Side chain changes in a nanobody against a Rhizophagus TLDc domain-containing protein

The target, a TLDc domain-containing protein from Rhizophagus or one domain of it: MFADCIDKSLKMIPYKFNLIFRASRDGNTAETFYNKCNNKGATIIVVKIKGTNQLVGGYNPLDWDGGPIFKNTRNSFIFIFNDYRNINTGKIGRVTDASHAVGCNPYWGPIFGNGNDIARHPDYGWRSKPKSFPNLNIPKSFEIDDYEAFQVVKNRF

The starting binder, a nanobody (VHH): QVQLQESGGGLVQPGGSLRLSCAASGSLPKRNVMGWYRQTPGNQRELVATIARPKRTTYADSLKGRFTISRENAENTVYLQMNSLKPEDTAIYYCKYTYYDGDGNSDDYWGQGTQVTVSS

In silico complex, binder last:
Amino acid sequence: MFADCIDKSLKMIPYKFNLIFRASRDGNTAETFYNKCNNKGATIIVVKIKGTNQLVGGYNPLDWDGGPIFKNTRNSFIFIFNDYRNINTGKIGRVTDASHAVGCNPYWGPIFGNGNDIARHPDYGWRSKPKSFPNLNIPKSFEIDDYEAFQVVKNRF
Amino acid sequence: QVQLQESGGGLVQPGGSLRLSCAASGSLPKRNVMGWYRQTPGNQRELVATIARPKRTTYADSLKGRFTISRENAENTVYLQMNSLKPEDTAIYYCKYTYYDGDGNSDDYWGQGTQVTVSS
């Protein structure tokens, strides 16, 4: 479901998306995220916001490794679909502070941006504060139905 | 704000064992990562091991099986058990404390170091 929405919205990308983590299937902890996602290359994280049709997420072109570390890249982006059934509701924002594009921390799970622009706080849950990425009007705090990680693999070279 | 005191270093024969400890004091956030690094003269500090929770550990690849990091319960003391020591393990061993607050601050604190010498 989530992967199909992302594929249709990113029609210029000749890539395959392999599901490697789903919180409802694998466990909703930082530990389970890193056990499944460490050293898998580029990934997309997709988060379904509870009580809405919104999807939020981000692209990490680097390895996850559990941290604690922030990683430098100019190729990370975050996104929101205000209604995942309508690709025209999608907005994408490329990282503006490359030195804080993607964060790893053993208590947090995946971190996008140093605001944190999208992350799950270990005490306060999922949140968004624009700083390292453009403001896409992602809800400041939210609960989720689920989140997933997809390995992004080139179809051919 | 965070003070780290290492202990347990010393002189040991090849094949011997040492147990290092690091006590952290001060006002300590609970979700920290502690670890051990080592440094030989003229080189950068290199990772030995880290621990976030008792079973959430990492090790330098070359040290797997010989060194064990541990942390009892929620205590602010970590240990490094070093077995089968070799002259190559001679170094200053530093304790490190890391905390990320979620507002862009990653607080890193280092201890003063404790010397480990493995004499042939």

The site combines aromatic and proline residues, including target P68, F70, P106, Y107 and W108, with polar ones such as target E31, N114, N116 and D123. All three binding loops of the nanobody, CDR1 to CDR3, reach it. Residues belong to the binder unless labelled as the target's, and numbering runs sequentially along each chain, with no antibody scheme. Every structure and effect on binding here is computed rather than measured.

In what direction, if any, would N to W at position 32, R to L at 53 and R to Y at 56 move binding?

Result: Sharply downward, by prediction. Originally, N32 makes a backbone hydrogen bond to target Y107, R53 grazes that ring, and R56 rests against target E31. The mutant has no reliable pose to show which change hurts.

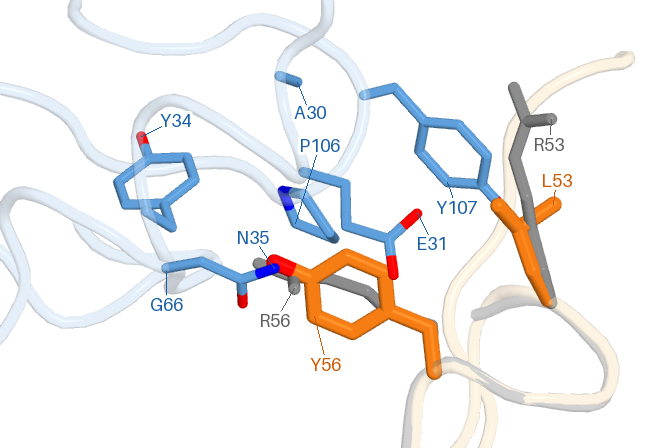
R to Y at 56 and R to L at 53, overlaid on the earlier pose near target E31 and Y107, with old side chains gray, new ones orange and target residues blue. The close-ups each come from a single predicted structure, whose polar contacts are dashed; a bond that most other predictions lack is treated as absent in the text.

Could R to F at position 56 alone strengthen binding?

Result: No, it reduces predicted binding. Phenylalanine removes a CDR2 positive charge beside the acidic target E31, which may matter in this setting, but the ring cannot be placed with confidence.

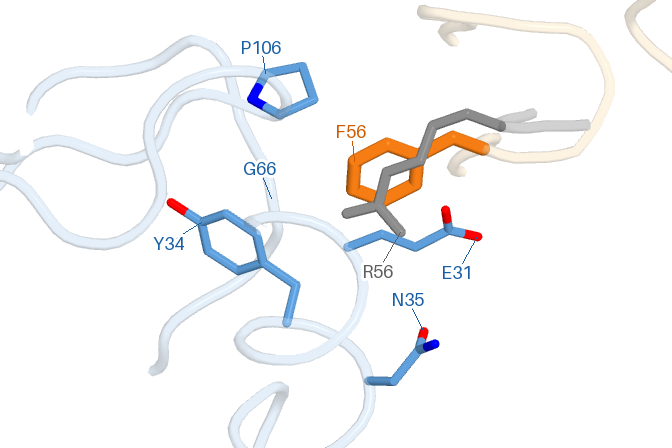
R to F at 56 beside target E31, Y34 and P106.

Would a mutant with R to F at position 31, A to L at 52 and G to W at 102 bind more weakly than the running best, or more strongly?

Result: Far more weakly, as modelled. It gives up the salt bridge from R31 to target D123. It also adds bulk where A52 fits against target P106 and Y107 and where the G102 backbone bonds to target R127, so crowding may contribute.

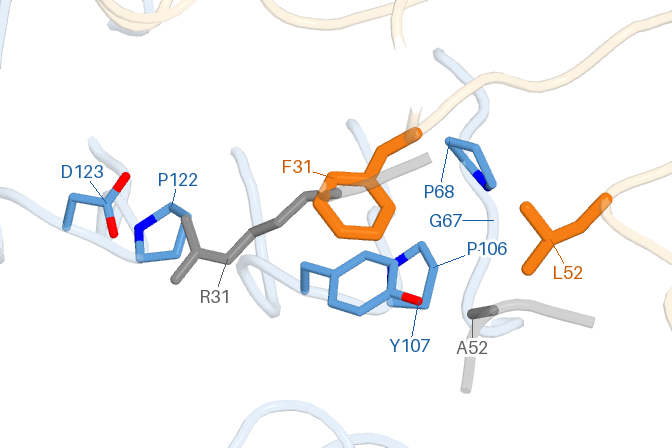
R to F at 31 and A to L at 52 near target P106, Y107 and D123.

Does binding rise after R to G at position 31, N to T at 32, R to H at 53 and G to Y at 102?

Result: No, predicted binding falls steeply. Glycine has no side chain to replace the packing of R31 against target Y107 and P122, though the other changes may share the blame.

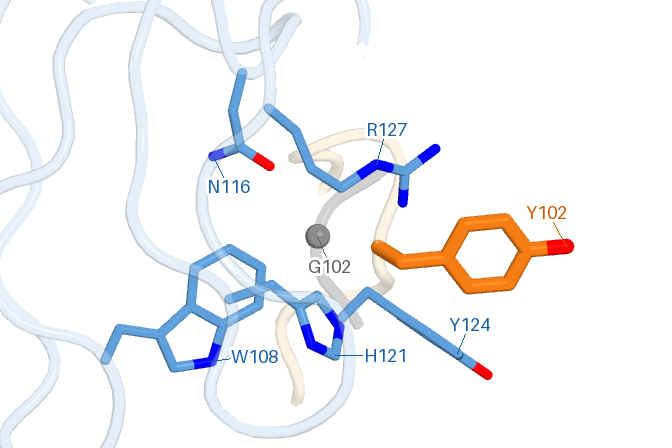
G to Y at 102 among target W108, H121 and R127.

Which way would R to G at position 31, V to I at 33 and Y to V at 100 move binding?

Result: Far downward, in the computation. Y100 in CDR3 lies against target F70, W108 and I111 and hydrogen bonds to target N114 and N116. Valine is shorter and lacks the hydroxyl, but its effect cannot be separated from the CDR1 changes.

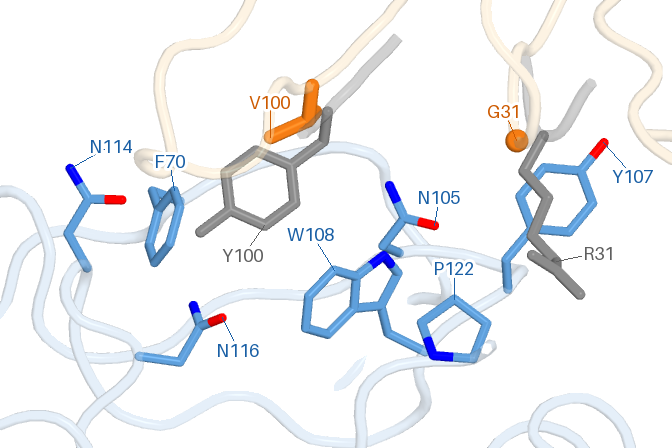
Y to V at 100 and R to G at 31, overlaid on the earlier pose near target F70, Y107 and W108.

Could R to M at position 31, R to Y at 53 and R to F at 56 boost binding?

Result: No, it is expected to reduce binding greatly. Three arginines become neutral, plausibly a poor match for a surface bearing target E31 and D123.

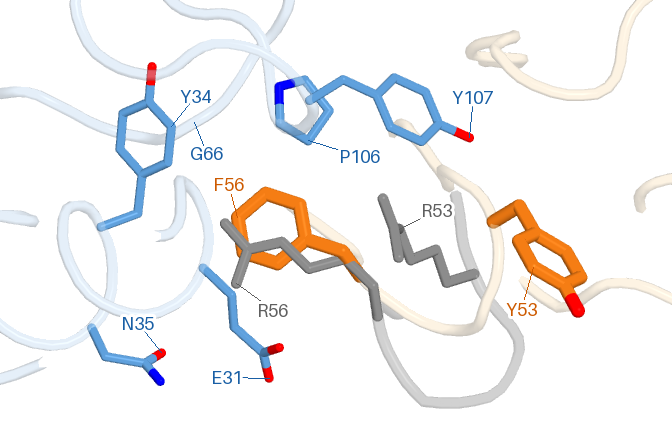
R to F at 56 and R to Y at 53 near target E31, Y34 and Y107.

Would R to E at position 31, N to G at 32, D to H at 101 and G to V at 102 make binding weaker or stronger?

Result: Much weaker, by prediction. Glutamate at 31 could repel target D123, the arginine's former partner, while D101 only brushes target W108 and H121. No dependable pose confirms the cause.

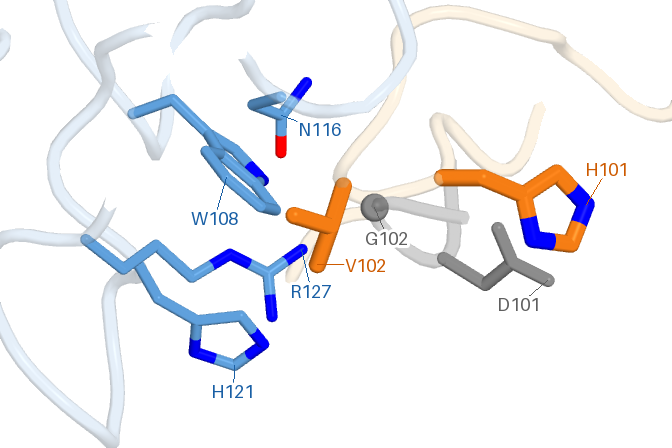
G to V at 102 and D to H at 101, overlaid on the earlier pose near target W108 and H121.

Does binding rise after R to I at position 31, R to S at 53 and G to P at 104?

Result: No, modelled binding drops heavily. Isoleucine cannot keep the salt bridge, and proline may distort CDR3 where the G104 backbone bonds to target N114.

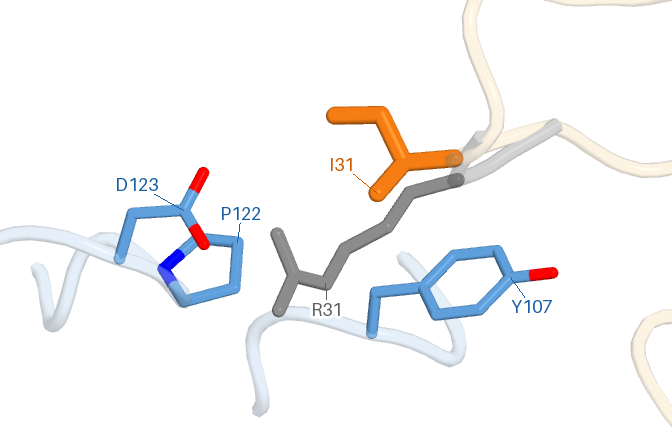
R to I at 31, overlaid on the earlier pose beside target Y107, P122 and D123.

In what direction would R to H at position 56 and G to S at both 102 and 104 move binding?

Result: Steeply downward, as computed. The glycines make backbone hydrogen bonds to target R127 and N114. Serines might reshape that loop, but the mutant's placement is too uncertain to tell.

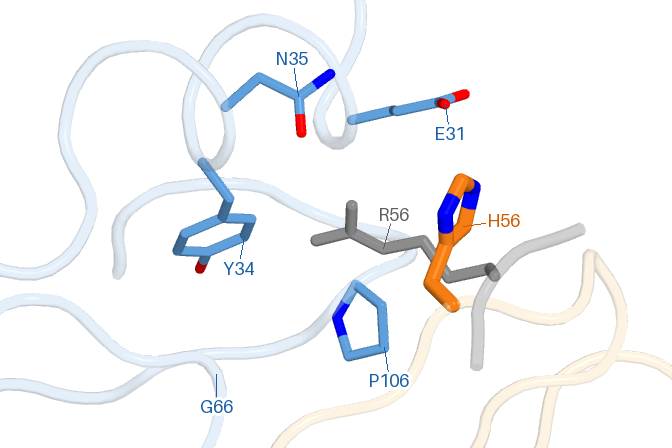
R to H at 56 beside target E31, Y34 and P106.

Could R to F at position 31, R to V at 53, R to Y at 56 and G to S at 102 improve binding?

Result: No, it lowers predicted binding. The charge pairing with target D123 is again removed, and no trustworthy pose shows a substitute. The starting design remains the running best.

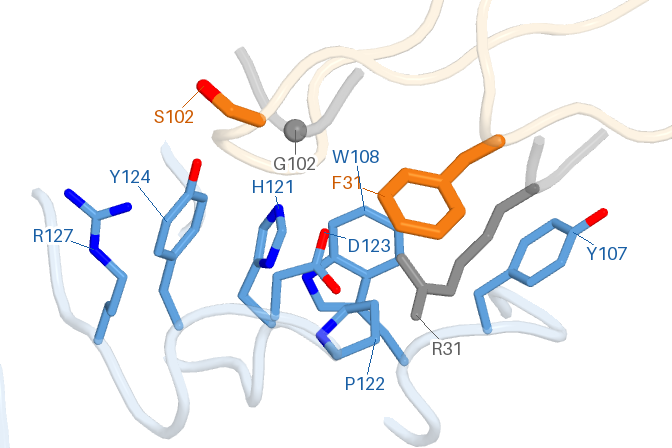
R to F at 31 and G to S at 102 near target Y107, D123 and R127.

Would K to R at position 30, R to F at 56 and S to F at 106 make binding weaker or stronger?

Result: Stronger, by prediction, and all three changes carry forward. S106 has no lasting contact, whereas F106 covers target P68, I69 and F70. F56 settles against target Y34 and P106, and R30 finds no steady partner. Elsewhere, Y100 and G104 lose hydrogen bonds to target N114, while D103 pairs with target K131 and N105 bonds to target H100. Since F56 alone scores worse, it apparently needs its companions, plausibly the hydrophobic packing of F106.

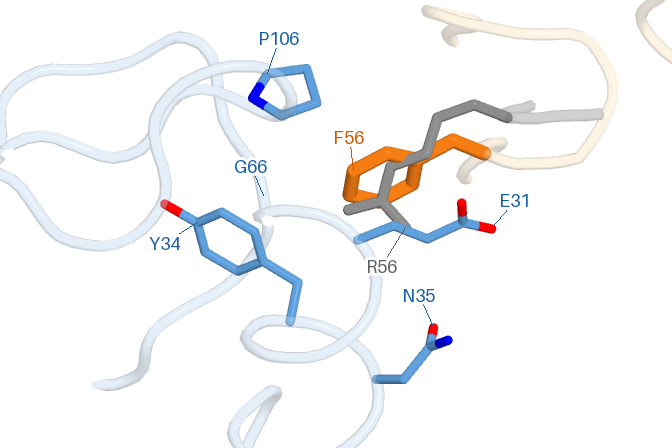
R to F at 56 with target E31, Y34 and P106.

Does binding rise after R to I at position 31, V to M at 33 and F to L at 106?

Result: No, computed binding falls sharply. The mutant sacrifices both the R31 salt bridge and the ring against target F70, and lengthens a side chain beside target P68. Any of these could be responsible.

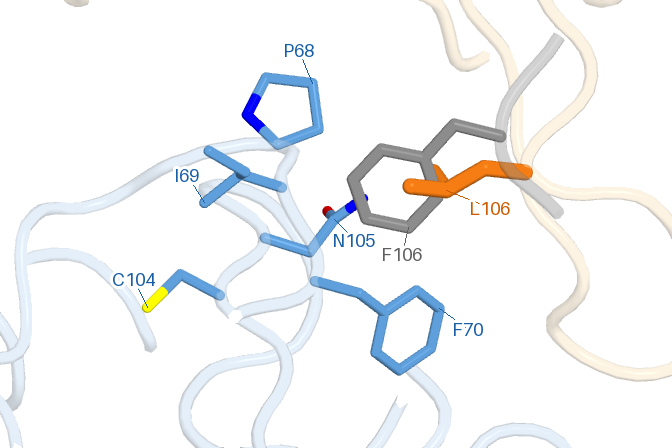
F to L at 106 beside target P68, I69 and F70.

Which way would T to R at position 58 move binding?

Result: Upward, as modelled, and R58 joins the running best. Threonine scarcely reaches target D65. The longer, positive arginine lies against it, forms a salt bridge and hydrogen bonds to its backbone, which probably explains the gain.

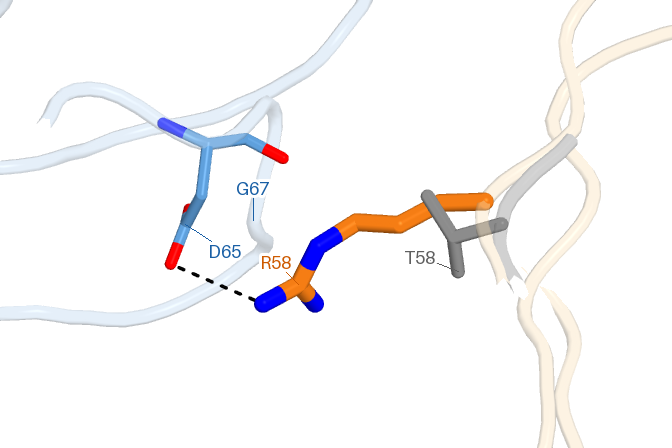
T to R at 58 near target D65 and G67.

Could R to N at position 58, K to D at 96 and Y to E at 100 boost binding?

Result: No, a large loss is predicted. Asparagine forfeits the salt bridge to target D65, and glutamate would put a charge against target F70, W108 and I111, where shedding water is probably costly. K96 only skims target P68.

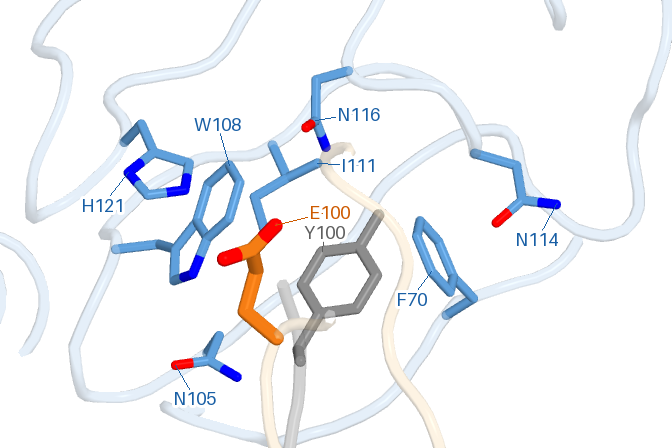
Y to E at 100 among target F70, W108 and I111.

Would R to T at position 53, Y to I at 100 and D to Y at 101 make binding weaker or stronger?

Result: Stronger, in the computation, and all three are kept. I100 packs against target Y107 and W108, giving up the tyrosine's hydrogen bond to target N116. T53 loses the salt bridge that R53 by now makes with target E31, and Y101 merely grazes target W108. G102 and N105 gain hydrogen bonds to target H121 and N114 respectively, while D103 parts from target K131. These mixed exchanges do not clearly explain the gain.

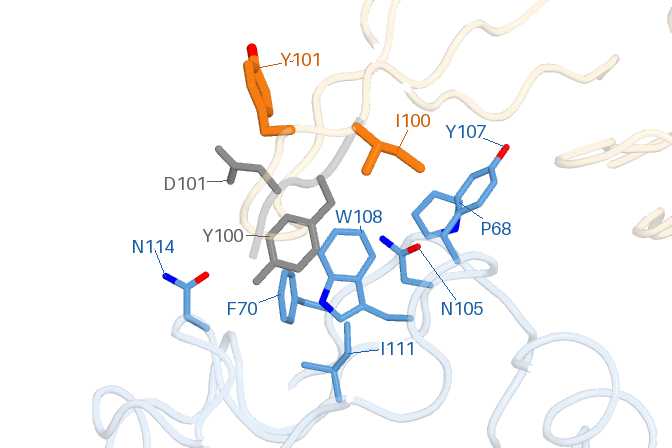
Y to I at 100 and D to Y at 101 near target F70, Y107 and W108.

Does binding rise after G to P at position 104?

Result: No, predicted binding falls a long way. Proline packs against target W108, I111 and N116, where glycine makes little contact. However, I100 leaves target W108, F106 leaves target F70, and N105 loses its bond to target N114. The rigid ring seems to displace its CDR3 neighbours.

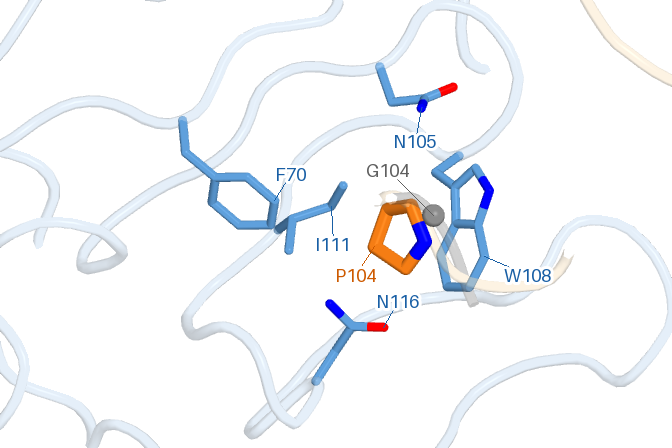
G to P at 104 among target W108, I111 and N116.

In what direction would P to N at position 54, F to Y at 56, G to D at 102 and G to A at 104 move binding?

Result: Upward, by prediction, and all four carry forward. Unlike P54, N54 engages the target, bonding to the backbone of its P106 and resting on its Y107. Y56 keeps the ring's packing and adds a hydrogen bond to target N38. D102 gains a further bond to target H121, despite the like charge of target D123 nearby, and A104 meets target W108. T53 takes over from A52 in bonding to target Y107, and R31 reaches target W108. No single change can be credited.

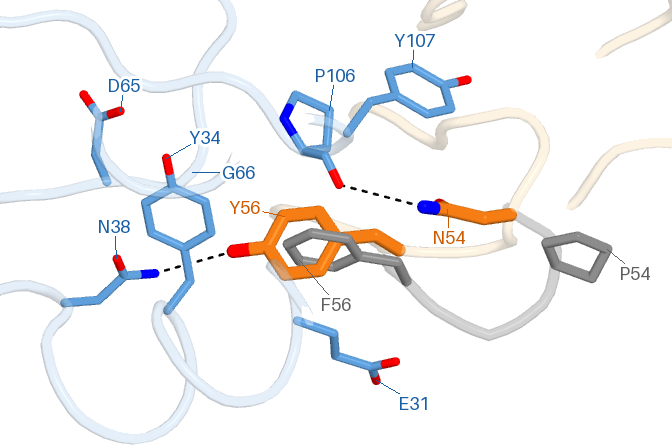
F to Y at 56 and P to N at 54 near target Y34, N38, P106 and Y107.

Could A to G at position 52, D to Y at 102 and A to G at 104 strengthen binding?

Result: No, it reduces modelled binding. Removing the methyl groups loosens packing against target P106 and Y107 at 52 and target W108 at 104. Y102 keeps only the backbone bond to target H121, and R31 slips off target W108. These losses may add up.

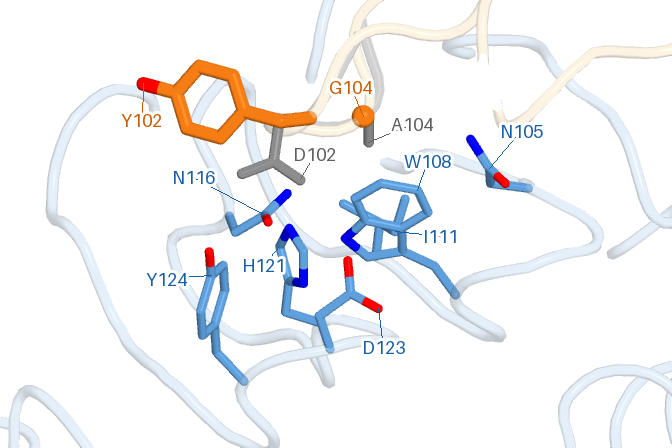
D to Y at 102 and A to G at 104 near target W108, H121 and D123.

The best design overall, predicted to bind far better than the start, carries R30, T53, N54, Y56, R58, I100, Y101, D102, A104 and F106: QVQLQESGGGLVQPGGSLRLSCAASGSLPRRNVMGWYRQTPGNQRELVATIATNKYTRYADSLKGRFTISRENAENTVYLQMNSLKPEDTAIYYCKYTYIYDDANFDDYWGQGTQVTVSS

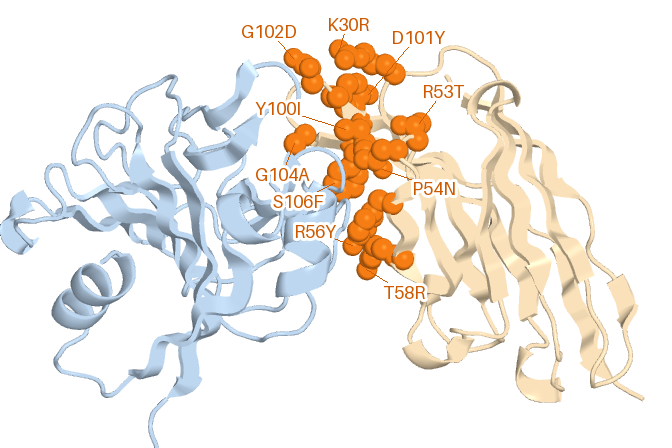
The final complex, target pale blue and binder pale orange, with side chains that differ from the start as orange spheres.

What does this target want from a binder? The predictions favor arginines facing its acids: R58 for target D65, the only gain traced to a single change, and R31 for target D123, joined by R30 in the final model. Every mutant replacing R31 fares worse, though none changes it alone. They also favor aromatic rings at 56, against target Y34 and P106, and at 106, against target P68 and I69, with a sizeable hydrophobic residue at 100. Alanines at 52 and 104 supply close packing, while polar T53, N54 and D102 add hydrogen bonds, although these preferences rest on combined changes.

The predictions argue against proline at 104 and, less directly, against acids at 31 or 100 and bulk at 52. They suggest that a new contact is worth little if it pulls neighbouring residues off the target.